Q: The target is a GSK3-beta interaction protein-like protein from Parasitengona, possibly just one domain of it: MVQQWFNEGAAVIADIKAHVNRMEISEKLKTNKEGVYFNLETKEAEKYCIEMSVAGFRICANSFDTIAECSNYFETIYSLLDSISTLYRQSFGNALIDKLNQIE

The starting nanobody, numbered sequentially along its chain, is: QVQLQESGGGLVQAGGSLRLSCAASERTDSFEAMGWFRQGPGKEREFAAAIRLPAGITYYADSVKGRFTISRDNDKNTVYLQMNSLKPDDTAVYYCAAAPLGSPGRVSDIEYYAYWGQGTQVTVSS

Structure prediction before any mutation:
């Protein structure tokens, strides 16, 4: 269902948005029954177009709203971001440390 | 100390092909990325292609997309630049560059790279 993909895409964005500069569902590459596309800008200011489908997540271009040569699939958005963004890895680590300092 | 050695440059006619190699003195999994930059006569050094080595994600300048392909051979600690459909404007010294694992930054930025080779000349005749 197209609405289901849109809803799942919004949940992915909410989960990781603190650790990137920008993550939005592409309006030019429309959500369809096969999946959804994101425009991602990392904290490094690198831009990507990312596909989410039943096969997982893959990078389709290093620019917004573009499908070029797609990468292999990643199982999660987290493993994809780990592979391309040092500042994502650092941001996640800092957030984990902050959360642990709030416990007790 | 990291050393990068380029090879494979030379003289080629327009429309021809060359493959450049960059051998690293350390394992390629010690790097976040490796890339190729080029400097043509009277021009600034500019980005051509790069690969992020953990997952093999590739990046190309618009001027070379569809004609150049970057690849790696981890067993030989080497990255390659396959250059097809060469044009006179591709004439340049081609430099291999590498960024240490964990370096933050964009692969197209020259300042991202800590290690540089000495360069190999590519000349494309009309």
């Amino acid at each position: 269902m197209v609405q289901q993909w849109f809803n799942e895409g919004a949940a992915v964005i909410a989960d990781i948005k603190a650790h990137v500069n920008r993550m939005e569902i592409s309006e030019k590459l429309k959500t369809n029954k096969e999946g959804v596309y994101f425009n991602l800008e990392t904290k490094e200011a690198e831009k990507y177009c990312i596909e989410m489908s039943v096969a997982g997540f893959r990078i389709c271009a290093n620019s917004f709203d573009t499908i070029a040569e797609c990468s292999n699939y990643f199982e999660t958005i987290y493993s994809l971001l780990d592979s391309i963004s040092t500042l994502y890895r650092q941001s996640f680590g800092n957030a984990l440390i902050d959360k642990l300092n709030q416990i007790e | 100390q990291v050393q990068l050695q380029e090879s494979g440059g030379g003289l080629v006619q327009a429309g021809g092909s060359l493959r450049l190699s960059c051998a690293a003195s350390e394992r390629t999994d010690s790097f976040e990325a490796m890339g190729w930059f080029r400097q043509g006569p009277g021009k600034e050094r500019e980005f051509a292609a790069a690969i992020r080595l953990p997952a093999g994600i590739t990046y190309y300048a618009d001027s070379v997309k569809g004609r150049f392909t970057i690849s790696r051979d981890n067993d030989k600690n080497t990255v390659y630049l396959q250059m097809n459909s060469l044009k006179p404007d591709d004439t340049a010294v081609y430099y291999c560059a590498a960024a240490p694992l964990g370096s933050p930054g964009r692969v197209s930025d020259i300042e991202y790279y800590a290690y540089w080779g000495q360069g190999t000349q590519v000349t494309v005749s009309s």

A: All structures and effects described here are a model's predictions, and none has been verified by measurement.

Q: What does R106H do? The nanobody's R106, in CDR3, lies against the target's E44, A45 and E46.

A: Predicted binding is weaker, so the starting design remains the template, the best so far. H106 still meets A45 and E46 but loses E44. The shorter, mostly neutral histidine probably suits this acidic patch less well, at least as a lone change.

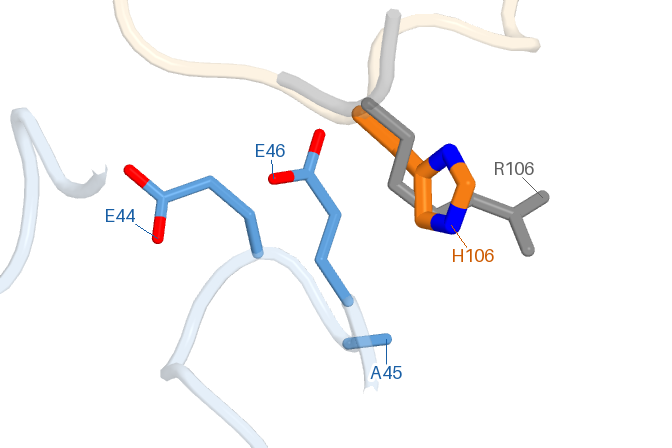
R106H beside target E44, A45 and E46, with the old side chain gray, the new one orange and target residues blue. Here and below, any dashes link polar atoms that lie close in one sampled model; the text counts only contacts that most of the models share.

Q: In CDR1, E32 forms a salt bridge with the target's R89. What about E32T?

A: This mutant is predicted to bind much more weakly, and the model cannot place it with confidence. Threonine is short and uncharged, so losing the salt bridge is the likely cause.

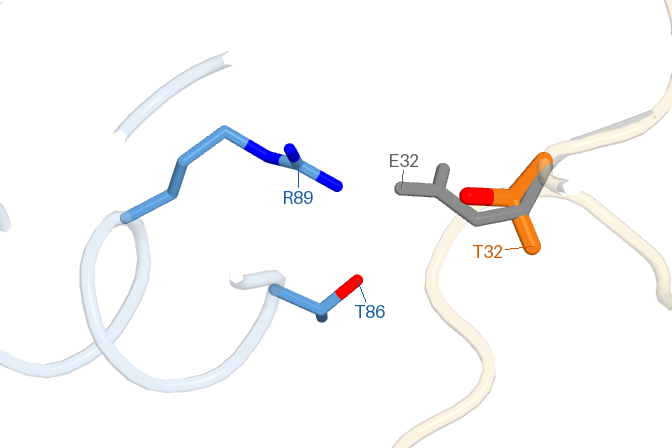
E32T, laid onto the template's pose, with target T86 and R89.

Q: Suppose R106H is combined with A55G and Y59R in CDR2. A55 touches the target's F74, while Y59 hydrogen-bonds to its Y48 and rests on Y48 and N62.

A: Predicted binding is stronger, and this becomes the template. R59 lies against the target's E46 and N62 and hydrogen-bonds to the backbone at K47 and N62. G55 only grazes F74 and S83, and H106 keeps just E46. Elsewhere, the nanobody's E32 gains a hydrogen bond to T86, R52 gains one to the backbone of I84, and I57 reaches F74. A positive charge near E46 may help, but the changes share the credit, and R106H was unfavorable alone.

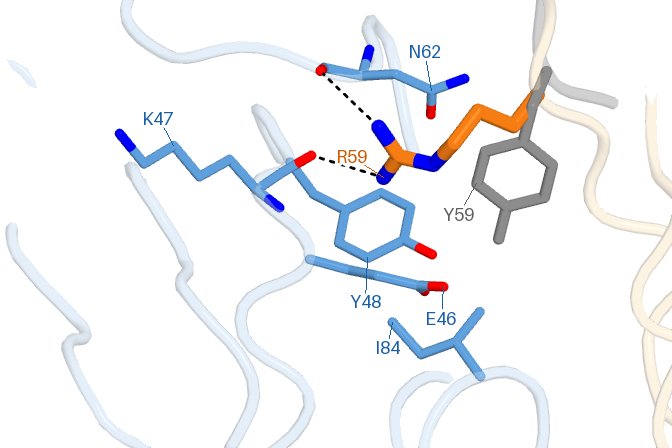
Y59R with target E46, K47, Y48, N62 and I84.

Q: How do I57P, P104S and G105L fare? I57 nestles against the target's I59, F74 and I84. In CDR3, P104 sits on target T86 and L87, and G105 brushes E44 and E46.

A: Predicted binding is far weaker, with no reliable pose. Proline could distort CDR2 at a hydrophobic patch, serine gives up the ring at 104, and leucine may crowd the turn. Any of these could be responsible.

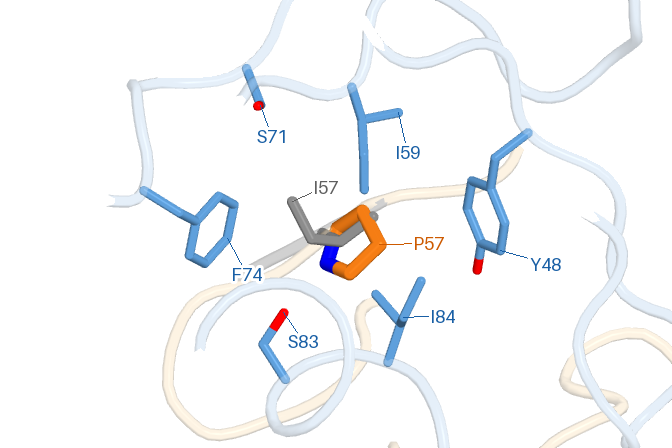
I57P, overlaid on the template's pose, with target Y48, I59, S71, F74, S83 and I84.

Q: The template's R59 contacts E46 and hydrogen-bonds to the target backbone. What happens with R59F alone?

A: The mutant is predicted to bind much more weakly, and its placement is uncertain. Both arginine and the original tyrosine make hydrogen bonds here. Phenylalanine's side chain cannot, which suggests that bulk without a polar tip is not enough.

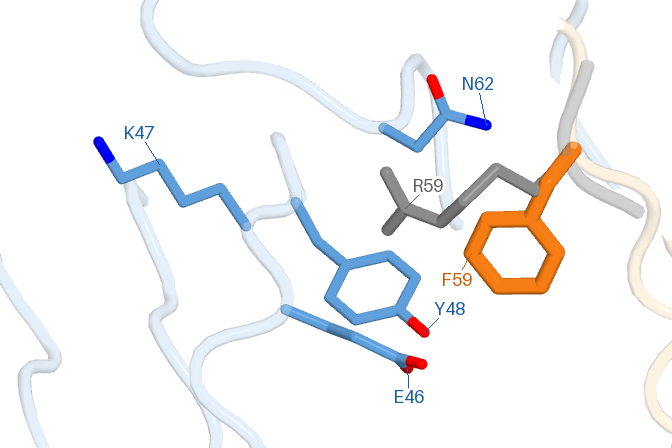
R59F with target E46, K47, Y48 and N62.

Q: And I57T, R59S and S103A? I57 and R59 hold the contacts just described, and S103 makes a backbone hydrogen bond with the target's T86.

A: Together they leave predicted binding far weaker, without a trustworthy pose. Threonine offers the hydrophobic patch less surface, and serine is probably too short to replace R59. Alanine could in principle keep a backbone bond, though its own effect is hidden here.

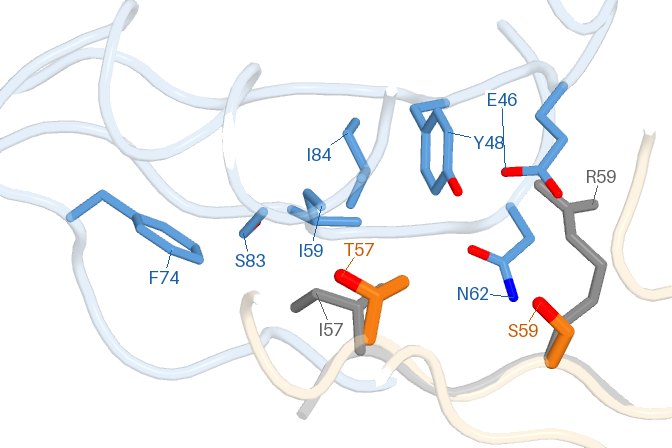
I57T and R59S, set on the template's pose, with target E46, Y48, I59, N62, F74, S83 and I84.

Q: Take E32Y, R59W and P104T. E32 pairs with the target's R89 and T86, R59 with its K47 and N62 backbone, and P104 covers T86 and L87.

A: Much weaker binding is predicted, and no convincing arrangement emerges. Tyrosine removes the charge at 32, as threonine did, which may be enough. Rigid tryptophan may also be unable to follow arginine's path.

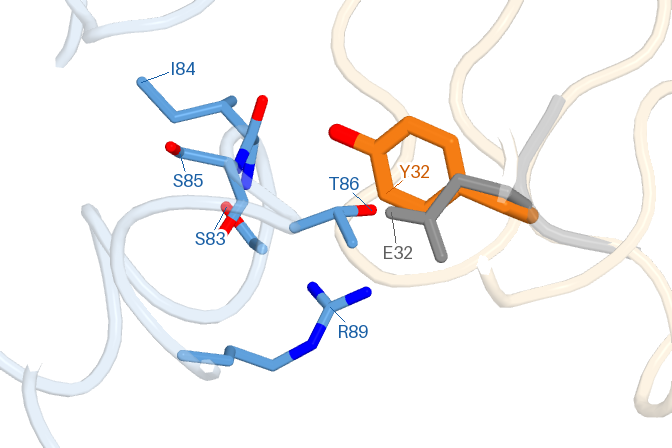
E32Y, placed on the template's pose, with target S83, I84, S85, T86 and R89.

Q: In CDR2, R52 forms a salt bridge with the target's E46, and both leans on I84 and hydrogen-bonds to its backbone. What if R52L joins R59N and G105K, which alter two other neighbors of E46?

A: This mutant is predicted to bind far more weakly, and the model settles on no pose. Both arginines beside E46 are gone, and a lysine at 105 apparently cannot make up for them.

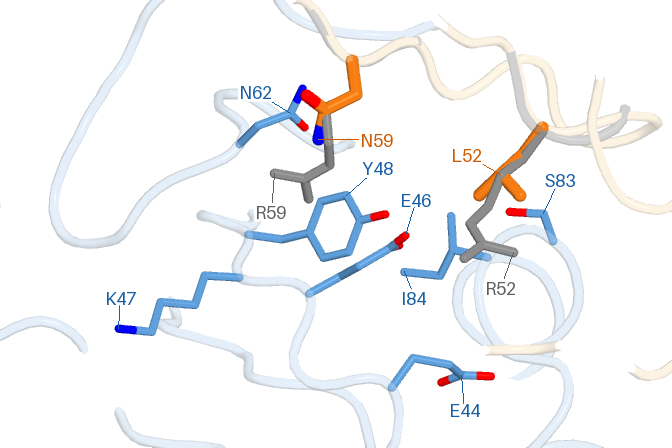
R52L and R59N, superimposed on the template's pose, with target E44, E46, K47, Y48, N62, S83 and I84.

Q: What about R52K, P104F and H106R? R52 and H106 both meet the target's E46, and P104 rests on its helix at T86 and L87.

A: Predicted binding is much weaker, with the contacts left uncertain. Lysine keeps the charge but may not bridge E46 and I84 as arginine's broad tip does, and phenylalanine may be too large at 104. Restoring R106 does not offset whatever is lost.

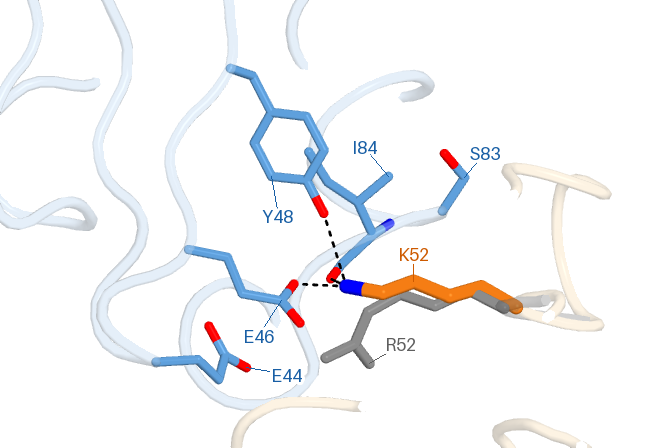
R52K with target E44, E46, Y48, S83 and I84.

Q: P54, in CDR2, presses against the target's S83. What does P54S do?

A: The mutant is predicted to bind more tightly and takes over as the template. S54 hardly reaches S83, so the contacts do not explain the gain. Removing proline's constraint may let the loop settle more comfortably.

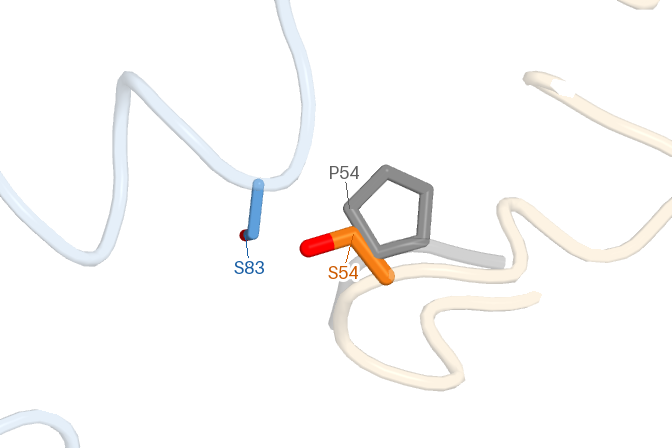
P54S with target S83.

Q: How does that template take R52G, G102M and S103P? R52 links the target's E46 and I84, G102 skims its T86, R89 and Q90, and S103 has the backbone bond to T86.

A: Predicted binding is far weaker, and no pose is dependable. Glycine erases the salt bridge, while methionine and proline could reshape CDR3 where it meets the helix. Their effects cannot be separated.

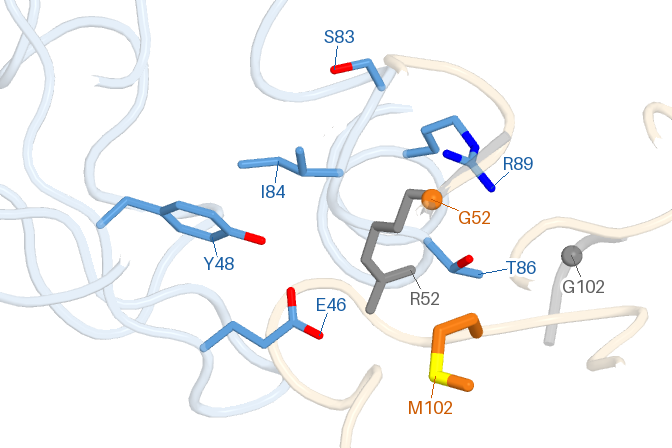
R52G and G102M, laid onto the template's pose, with target E46, Y48, S83, I84, T86 and R89.

Q: Consider G55N, P104I and G105Y. G55 lightly touches the target's S83, P104 lies on T86 and L87, and G105 sits at the edge of E44 and E46.

A: They are predicted to make binding much weaker, with no clear docking position. Glycines with little contact can still matter, because they allow tight turns. Replacing two of them and a proline may disturb both loops.

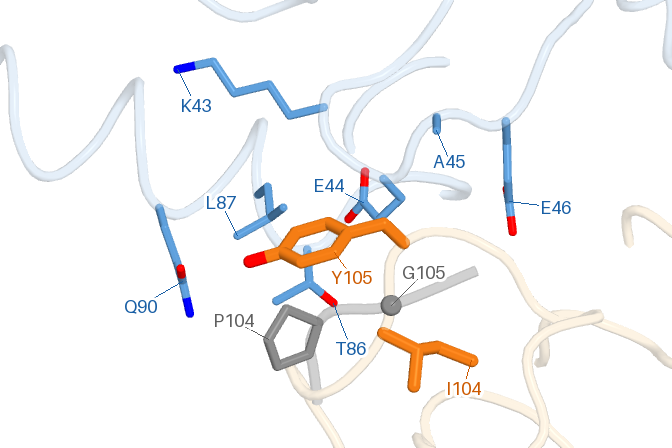
G105Y and P104I, overlaid on the template's pose, with target K43, E44, A45, E46, T86, L87 and Q90.

Q: What of G55S, S103N and G105A, at the same two glycines and the serine bonded to the target's T86?

A: Even these modest changes give far weaker predicted binding and an unresolved pose. That fits a need for precise loop shape, though it does not reveal which position is sensitive.

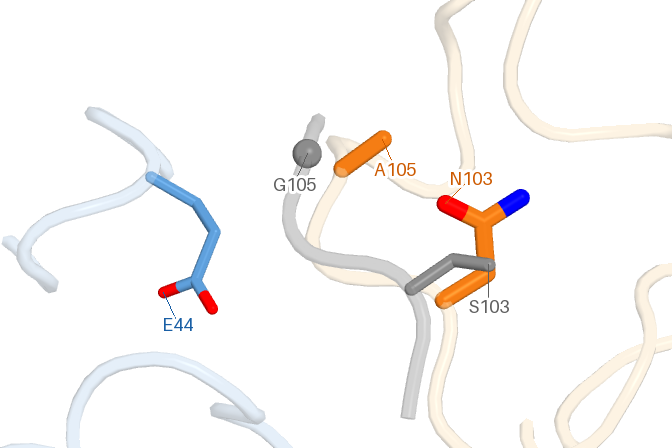
G105A and S103N with target E44.

Q: And G55H, T58D and P104L? G55 is near the target's S83, T58 in CDR2 makes a backbone hydrogen bond with its N62, and P104 contacts the helix.

A: This combination is predicted to bind much more weakly, and the model is unsure where it sits. Leucine is hydrophobic but lacks proline's backbone constraint. The histidine or the new negative charge could equally be to blame.

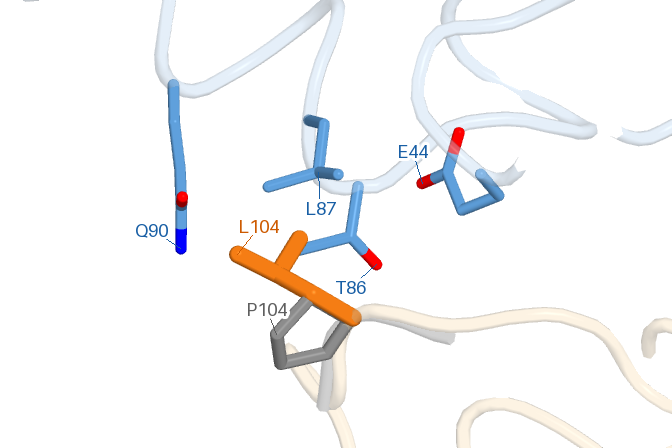
P104L, set on the template's pose, with target E44, T86, L87 and Q90.

Q: What comes of R52K, S54A and R59Q? R52 holds the target's E46 and I84, S54 grazes S83, and R59 meets E46, N62 and the K47 backbone.

A: Predicted binding is far weaker, again without a credible pose. Lysine and glutamine are polar, but may lack the reach and hydrogen-bonding geometry of the arginines. None of these changes is tested alone.

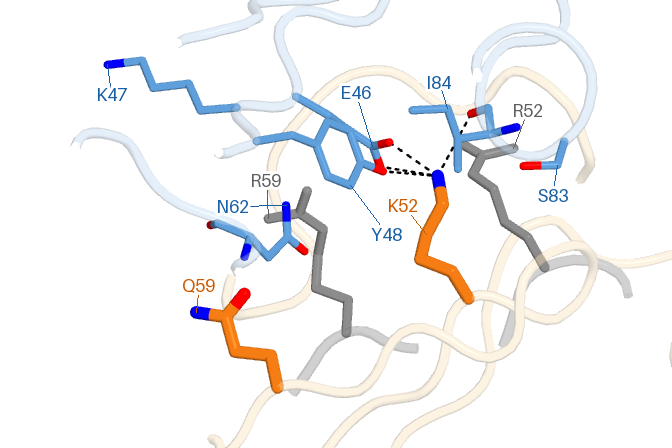
R52K and R59Q with target E46, K47, Y48, N62, S83 and I84.

Q: What about L53W in CDR2, with I110L and Y112F in CDR3? None of the original residues touches the target consistently.

A: Stronger binding is predicted, so all of them enter the template. The new residues make no lasting target contact either, leaving the gain unexplained. They might support the loops indirectly.

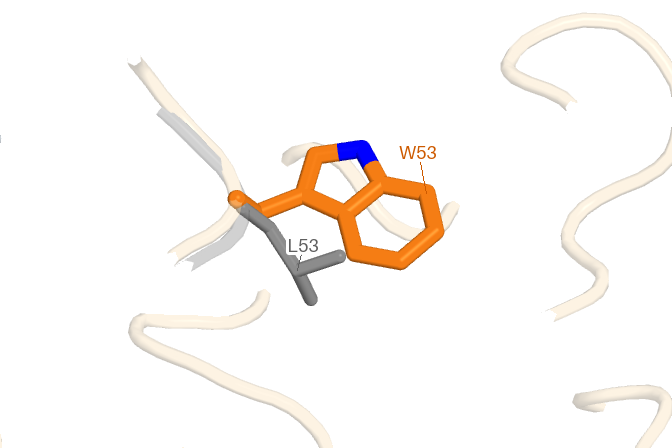
L53W, with no target residue close enough to be drawn.

Q: Which design is best overall?

A: It carries L53W, P54S, A55G, Y59R, R106H, I110L and Y112F. It is predicted to bind far more tightly than the start, with moderate confidence in the interface. Its sequence is: QVQLQESGGGLVQAGGSLRLSCAASERTDSFEAMGWFRQGPGKEREFAAAIRWSGGITRYADSVKGRFTISRDNDKNTVYLQMNSLKPDDTAVYYCAAAPLGSPGHVSDLEFYAYWGQGTQVTVSS

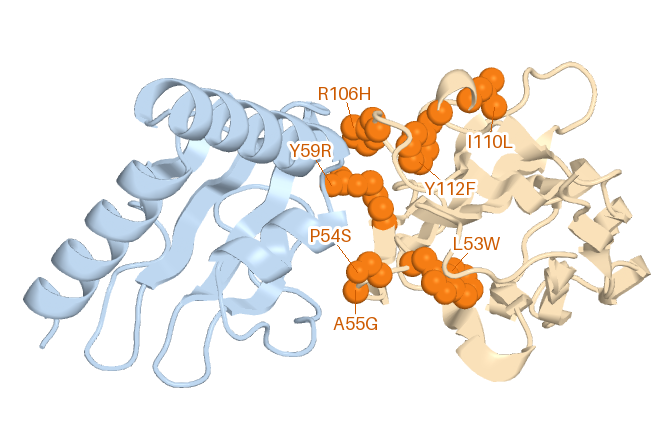
The final complex, with the target pale blue, the nanobody pale orange and side chains that differ from the start as orange spheres.

Q: What does this target want from a binder?

A: The predictions favor an acidic residue at nanobody position 32, facing the target's R89 and T86, and arginines at 52 and 59, which flank E46 and hydrogen-bond to the backbone at I84 and K47. They also favor hydrophobic I57 against the target's I59, F74 and I84, and compact P104 on T86 and L87. The nanobody's T58, S103 and V107 add backbone hydrogen bonds with N62, T86 and E46, so loop shape probably matters too. Serine is preferred to proline at 54, while H106, resting on E46, is supported only in combination.

The clearest things to avoid are losing the charge at 32 and putting a purely nonpolar ring at 59. Replacing R52, I57, S103, P104 or the glycines at 55, 102 and 105 also goes with much weaker predicted binding, but only in mutants with several changes, so those warnings are less certain.